User: The target is a LexA family transcriptional regulator from Chitinophagaceae, possibly a single domain of it: MDARDYFSPAGNEDRALPASLEAVDESTMGIDLNEQLIRNKAATFFMRVNSDAMSGAGIQEGDVVIVDRSLPPSSGKVVIASVNGELLIRRLEKQGTHGARLVPASKLAPIALDHFSEKMIWGVVTYVIHHV

The starting antibody Fv, numbered sequentially along each chain, is: VH: DVQLQESGPSLVKPSQTLSLTCSVTGDTRLYVIWSWIRKFPGNRLEYMGYVIGEGLTDYNPSLKSRISITRDTSKNQYYLDLNSVTTEDTATYYCANDDDLYWGQGTLVTVSA VL: DIVLTQSPATLSVTPGNSVSLSCRASQSVNDNLHWYQQKSHESPRLLIKFANELDSGIPSRFSGSGSGTDFTLSINSVETEDFGMYFCQQSLRIIDTFGGGTKLEIK

In silico complex, binder last:
Amino acid sequence: MDARDYFSPAGNEDRALPASLEAVDESTMGIDLNEQLIRNKAATFFMRVNSDAMSGAGIQEGDVVIVDRSLPPSSGKVVIASVNGELLIRRLEKQGTHGARLVPASKLAPIALDHFSEKMIWGVVTYVIHHV
Amino acid sequence: DVQLQESGPSLVKPSQTLSLTCSVTGDTRLYVIWSWIRKFPGNRLEYMGYVIGEGLTDYNPSLKSRISITRDTSKNQYYLDLNSVTTEDTATYYCANDDDLYWGQGTLVTVSA
Amino acid sequence: DIVLTQSPATLSVTPGNSVSLSCRASQSVNDNLHWYQQKSHESPRLLIKFANELDSGIPSRFSGSGSGTDFTLSINSVETEDFGMYFCQQSLRIIDTFGGGTKLEIK
């Protein structure tokens, strides 16, 4: 489960390269995604992403995100934020003592949050479920 | 042009559930924080809790076992249910918009036998 | 919980004089502190938002100052319509808290 990335300096498939993928061993245990992904069921929500604002962070339109409202909204977290009566998905960036902004992973401009309040942050995104 | 109007009974008996409605006109935004605040005789104010979006709530811990705040987006209304009231729940109840910091007219609810 | 302590509880003033009302927070609320006036039988009226921003339609004799834990509402040349209750509110945390209020009354 450890040696993941492996490159072929000669471009030859005969040389053993580290697999970029490893199988999860399921032979002795079941996988329950609720148990694996949800820490606090009462505070956990699933939301459909309908924006490409975070596409550079691997969060695509049509994805489902797992949102945990029990987690503190710290700088650097991907959050669901309520701004001007709209719900947005962005990275929270705290600036100074009471400044903050919502930073996209796209060509959109950051949104300054004048007078930051914890109420503005609806929840912290912990996982993305992407259908390929 | 935005208006918040509380409605419901002005008198409730002890042990019953106090139920109030806040009717909102002029604001149809889905993700505004809609709250309930009460003012006791003697002018002490208490933030009771809020609802946002499709029904996400947070409640004052002092009320958490007794309070429920719900929303009906089709009617643009929000509701307060406070269970098992006592005379100490006598207060003027306000609904409020936390985003724009403005309040309804308030409704006095008296709890007495 | 963040406790907001307002002082004085009652302030008597002759119209035309200036007054200052205090609100102190038990821990920093940054600038997330708001001031309201409430007259008898009326809903609260927002005066100052975010410590020092005068709300639309509020006379310029009202002003707010402070940040962090110590906040002041000032009324320059009090007018007779200014008498009533004044209270502060913090909105930094999930659950807001309010000061106990200052009653402004005629001397």

Reply: All structures and binding changes here are computed predictions, not measurements.

User: Is the VH T57P variant predicted to bind more tightly than the starting design?

Reply: No, about as tightly. In CDR-H2, Thr57 only grazes the target's Arg69, while Pro57 hydrogen-bonds to it through the backbone. VH Tyr31 also gains a backbone hydrogen bond to the target's Gly85. Neither brings a clear benefit, so the starting design remains the incumbent, the best so far.

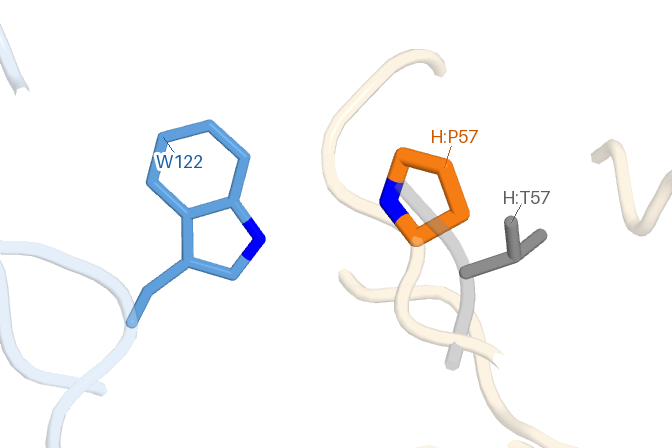
VH T57P near the target's Trp122, with the old side chain in gray, the new one in orange and target residues in blue. Only one of the repeated predictions is pictured each time, with dashes for its possible hydrogen bonds; a bond that most other predictions lack is treated as absent in the text.

User: My colleague expects VL L92V to bind more poorly than the incumbent. Do the predictions agree?

Reply: No, predicted binding is comparable. This CDR-L3 position uses its backbone to bond with the target's Ser117 and Glu118, and valine keeps only the Glu118 bond. Elsewhere, VL Asn32 gains a hydrogen bond to the backbone of the target's His115, and VH Arg29 loses contact with Gly85. These shifts may offset one another. Leu92 stays.

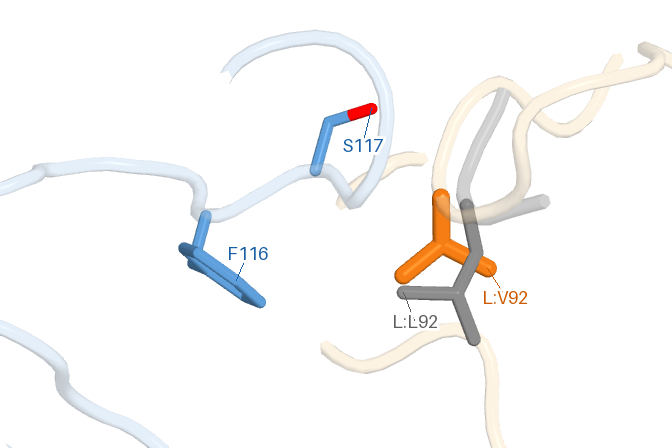
VL L92V with the target's Phe116 and Ser117.

User: I'm tempted to drop VL I94V from the panel. Would I miss a better binder?

Reply: No, it is predicted to bind about the same. Ile94 in CDR-L3 rests against the target's Glu118, whereas the shorter valine just brushes Glu118 and Lys119. That packing seems to contribute little, and the incumbent stands.

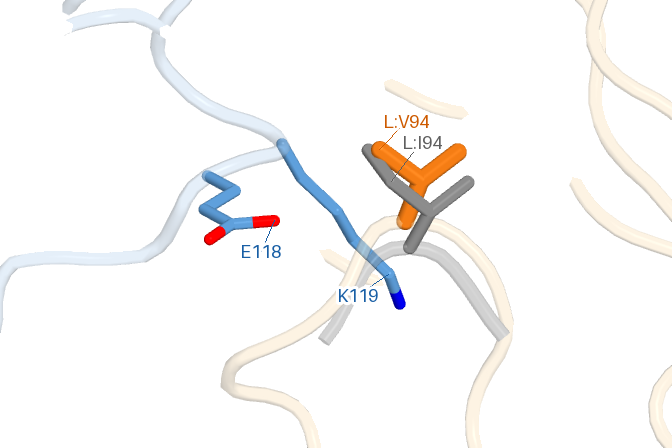
VL I94V with the target's Glu118 and Lys119.

User: Does VL N32L/E53H bind more tightly than the incumbent in the model?

Reply: Yes, it is predicted to bind more tightly and becomes the incumbent. In CDR-L1, Asn32 hydrogen-bonds to the backbone of the target's Phe116, while Leu32 lies against His115 and Ser117. In CDR-L2, Glu53 hydrogen-bonds to His115, which His53 hardly reaches. Nonpolar packing may suit this loop better than polar groups that must shed water to bind, but neither replacement is tested alone, so the credit belongs to the pair.

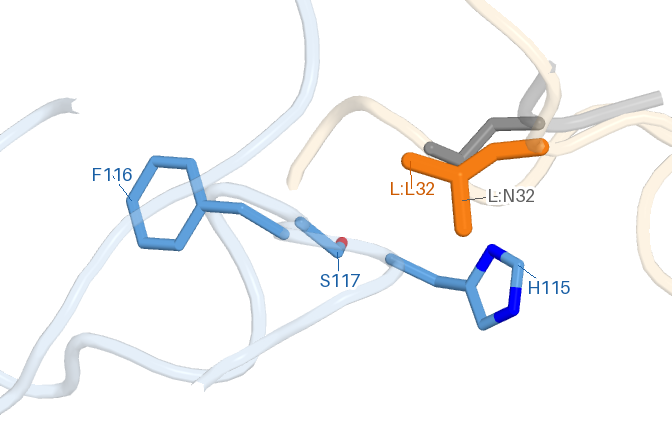
VL N32L with the target's His115, Phe116 and Ser117.

User: Is my colleague right to expect weaker binding from VH L56M?

Reply: No, predicted binding is stronger. Leu56 in CDR-H2 sits against the target's Leu87 and Trp122. Methionine keeps both contacts and also reaches the target's Met47. Its longer, flexible side chain probably covers this hydrophobic strand surface more fully. Met56 is carried forward.

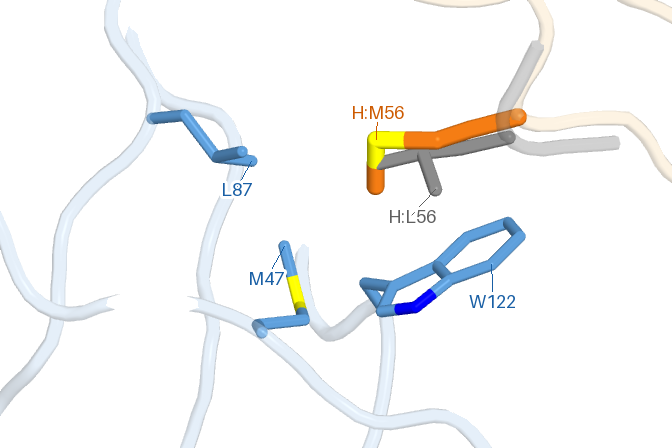
VH L56M with the target's Met47, Leu87 and Trp122.

User: Would skipping VH Y31M mean missing a better binder?

Reply: No, predicted binding falls sharply, so Tyr31 stays. This CDR-H1 tyrosine makes a backbone hydrogen bond to the target's Ser82 and lies across Glu86 and Leu87. Methionine preserves all of that and adds contact with Gly85, so the contacts alone do not explain the loss. A broad, rigid ring may fit this surface in a way that a flexible chain cannot.

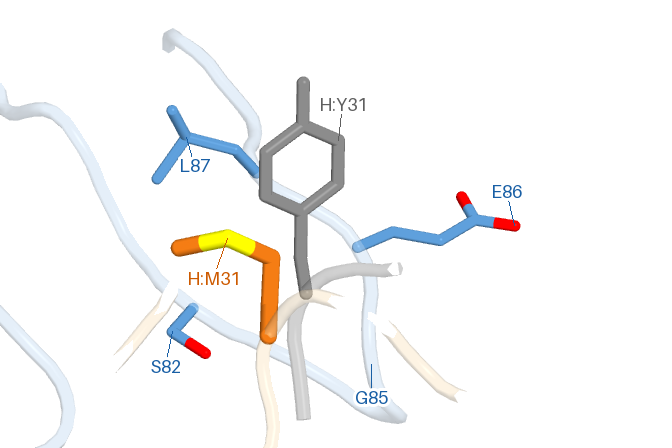
VH Y31M with the target's Ser82, Gly85, Glu86 and Leu87.

User: For the next step, does VH V32S bind more tightly than the incumbent?

Reply: Yes, the prediction is tighter binding, and Ser32 joins the incumbent. Both valine and serine at this CDR-H1 position only skim the target's Gly85, and VH Asp99 loses a hydrogen bond to the Gly85 backbone. The contacts therefore offer no explanation. The small, polar serine might let the loop settle differently, but that is conjecture.

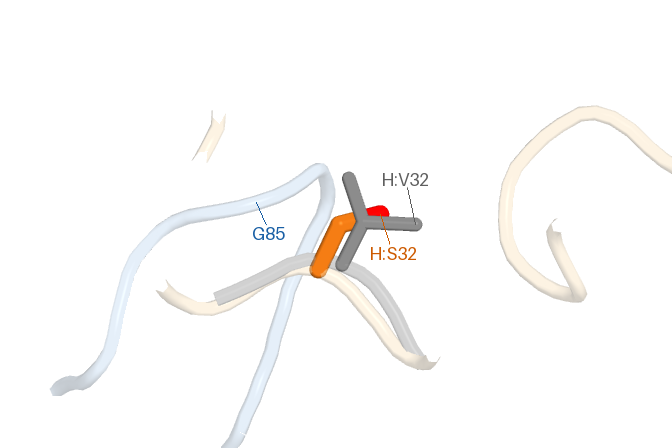
VH V32S with the target's Gly85.

User: My colleague suspects that VL N30T weakens binding. Is that the prediction?

Reply: No, computed binding is similar. Asn30 in CDR-L1 both touches and hydrogen-bonds to the target's His98. Threonine keeps the contact without the bond, and neighboring VL Asp31 now also leans on His98. The bond looks dispensable, or the added contact makes up for it. The incumbent keeps Asn30.

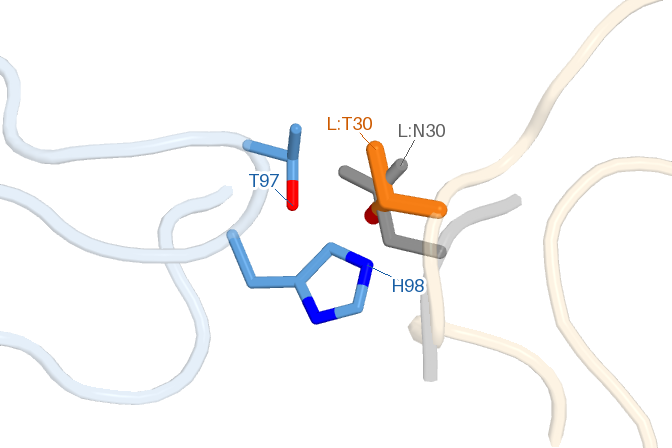
VL N30T with the target's Thr97 and His98.

User: If I leave out VH I52L, do I lose a better binder?

Reply: No, it is expected to bind about equally well. Ile52 in CDR-H2 is at the edge of contact with the target's Ser82 and Trp122, and leucine, branched farther from the backbone, fits more closely against both. The closer contact gives no clear advantage, so Ile52 stays.

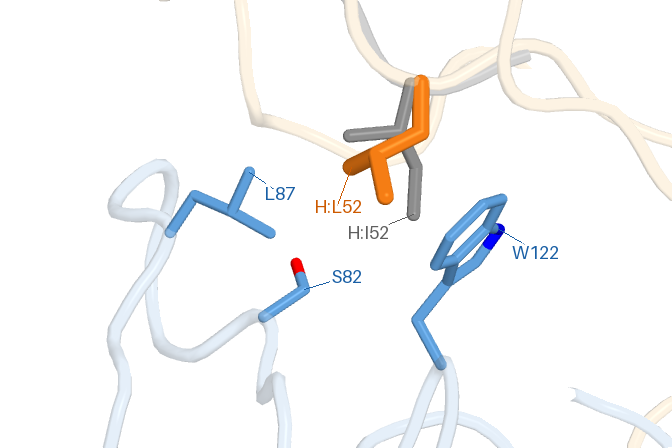
VH I52L with the target's Ser82, Leu87 and Trp122.

User: Is VH Y50V/I52V predicted to bind more tightly than the incumbent?

Reply: No, less tightly, so the pair is set aside. Tyr50's hydrogen bond to the target's Arg69 disappears, as does Ile52's light contact with Ser82 and Trp122, and neither valine holds a steady contact. VH Met56 also loses the target's Met47, and VL Asn30 loses its bond to His98.

In return, VH Tyr31 gains a backbone bond to Gly85, VL Asp31 meets His98 and VL Ile94 meets Lys119. Shrinking two CDR-H2 side chains plausibly leaves a gap that these gains cannot offset, though the share due to each replacement is unknown.

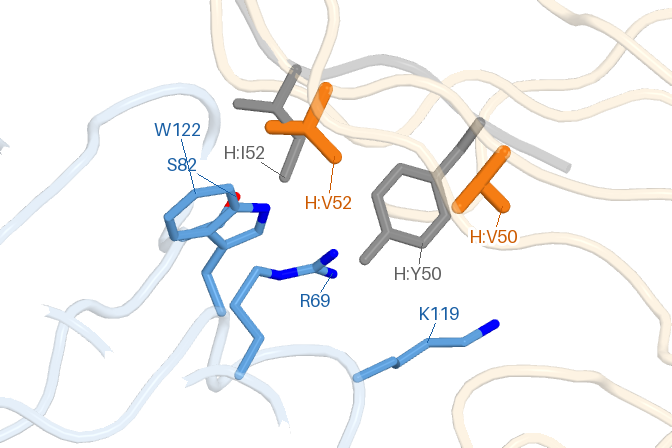
VH Y50V/I52V with the target's Arg69, Ser82, Lys119 and Trp122.

User: Does VL L32Y/L92T bind more poorly, as my colleague thinks?

Reply: Yes, it is predicted to be far worse, and both leucines stay. In the incumbent, Leu32 lies against the target's His115 and Ser117, and the Leu92 backbone bonds to Ser117 and Glu118. The variant has no reliably modelled binding position, so its contacts cannot be described. A bulky tyrosine could crowd the target loop, or threonine could unsettle CDR-L3, but this step cannot separate the two.

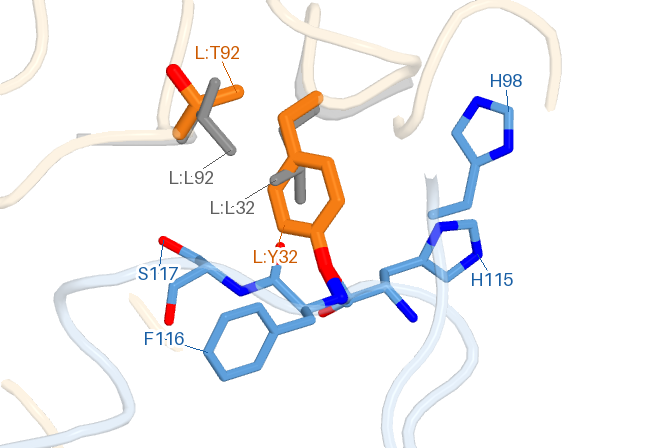
VL L32Y/L92T with the target's His98, His115, Phe116 and Ser117.

User: I'm thinking of dropping VH M56H. Would I be passing up a better binder?

Reply: No, its predicted binding is much weaker. Met56 spans the target's Met47, Leu87 and Trp122, while histidine retains only Trp122. VH Tyr31 gains a backbone bond and packing with Gly85, without rescuing the variant. With methionine ahead of leucine and histidine far behind methionine, this patch appears to favor nonpolar reach over a rigid, polar ring. Met56 stays.

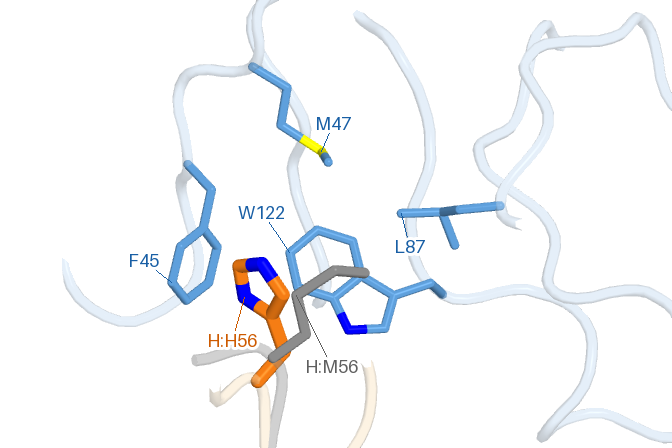
VH M56H with the target's Phe45, Met47, Leu87 and Trp122.

User: Does the model have VH I33F binding more tightly than the incumbent?

Reply: No, predicted binding is about level. Isoleucine and phenylalanine at this CDR-H1 position both contact the target's Ser82 and Lys119, although with phenylalanine VH Tyr50 loses its hydrogen bond to Arg69. The site seems to accept a larger hydrophobic group without rewarding it. Ile33 stays.

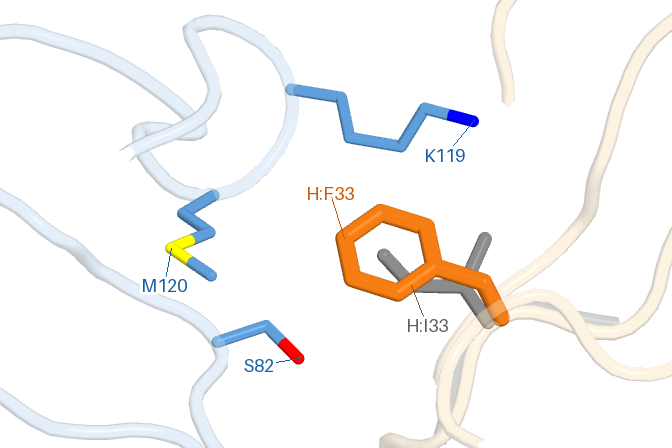
VH I33F with the target's Ser82, Lys119 and Met120.

User: My colleague expects VH Y50F to bind more poorly. Is that borne out?

Reply: No, modelled binding is comparable, and the incumbent is unchanged. Removing the hydroxyl ends the hydrogen bond to the target's Arg69, and the phenylalanine ring rests against Lys119 instead. This suggests that the bond is dispensable when a ring remains, and that the decline with Y50V/I52V more likely reflects lost bulk.

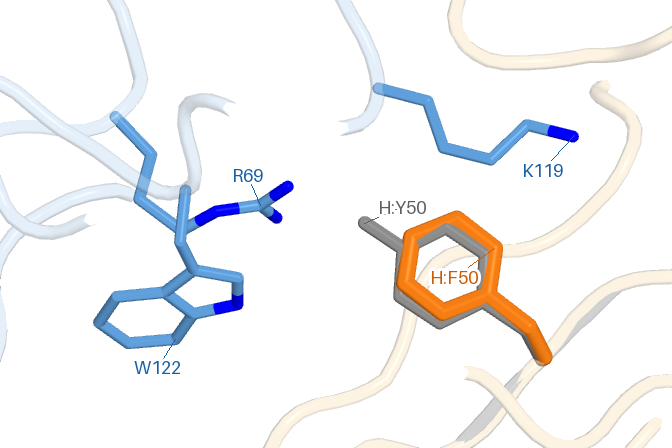
VH Y50F with the target's Arg69, Lys119 and Trp122.

User: Which design is best overall, and what does this target want from a binder?

Reply: The best carries VH V32S/L56M and VL N32L/E53H. It is predicted to bind far better than the start, with a confidently modelled interface.

Its sequence is: VH: DVQLQESGPSLVKPSQTLSLTCSVTGDTRLYSIWSWIRKFPGNRLEYMGYVIGEGMTDYNPSLKSRISITRDTSKNQYYLDLNSVTTEDTATYYCANDDDLYWGQGTLVTVSA VL: DIVLTQSPATLSVTPGNSVSLSCRASQSVNDLLHWYQQKSHESPRLLIKFANHLDSGIPSRFSGSGSGTDFTLSINSVETEDFGMYFCQQSLRIIDTFGGGTKLEIK

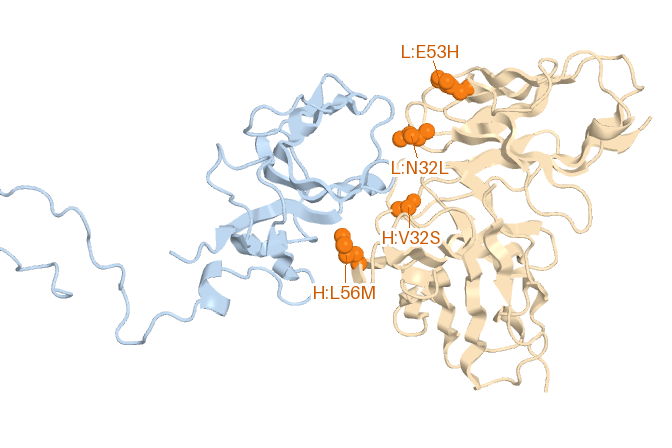
The whole final complex, with the target in pale blue, the binder in pale orange and the side chains that differ from the start as orange spheres.

The predictions favor methionine at VH 56, spanning the target's Met47, Leu87 and Trp122, and tyrosine at VH 31, over Glu86 and Leu87. They also favor serine at VH 32, for unclear reasons, and VL Leu32 against the target's His115 and Ser117, together with VL His53. Either tyrosine or phenylalanine serves at VH 50, and the hydrophobic swaps tried singly at VH 33, VH 52, VL 92 and VL 94 change little.

Charged partners complete the modelled interface: VH Asp58 pairs with the target's Arg69, VL Arg93 with Glu118, and both VH Asp98 and VL Asp96 with Lys119. VL Asp31 hydrogen-bonds to His115, and the backbone of VL 91 and 92 holds Ser117 and Glu118. The charged residues are never replaced, so their individual importance is untested.

The predictions argue against histidine at VH 56, methionine at VH 31, shrinking VH 50 and 52 together, and combining VL Tyr32 with Thr92. Overall, they favor well-fitted nonpolar and aromatic side chains more consistently than added hydrogen bonds.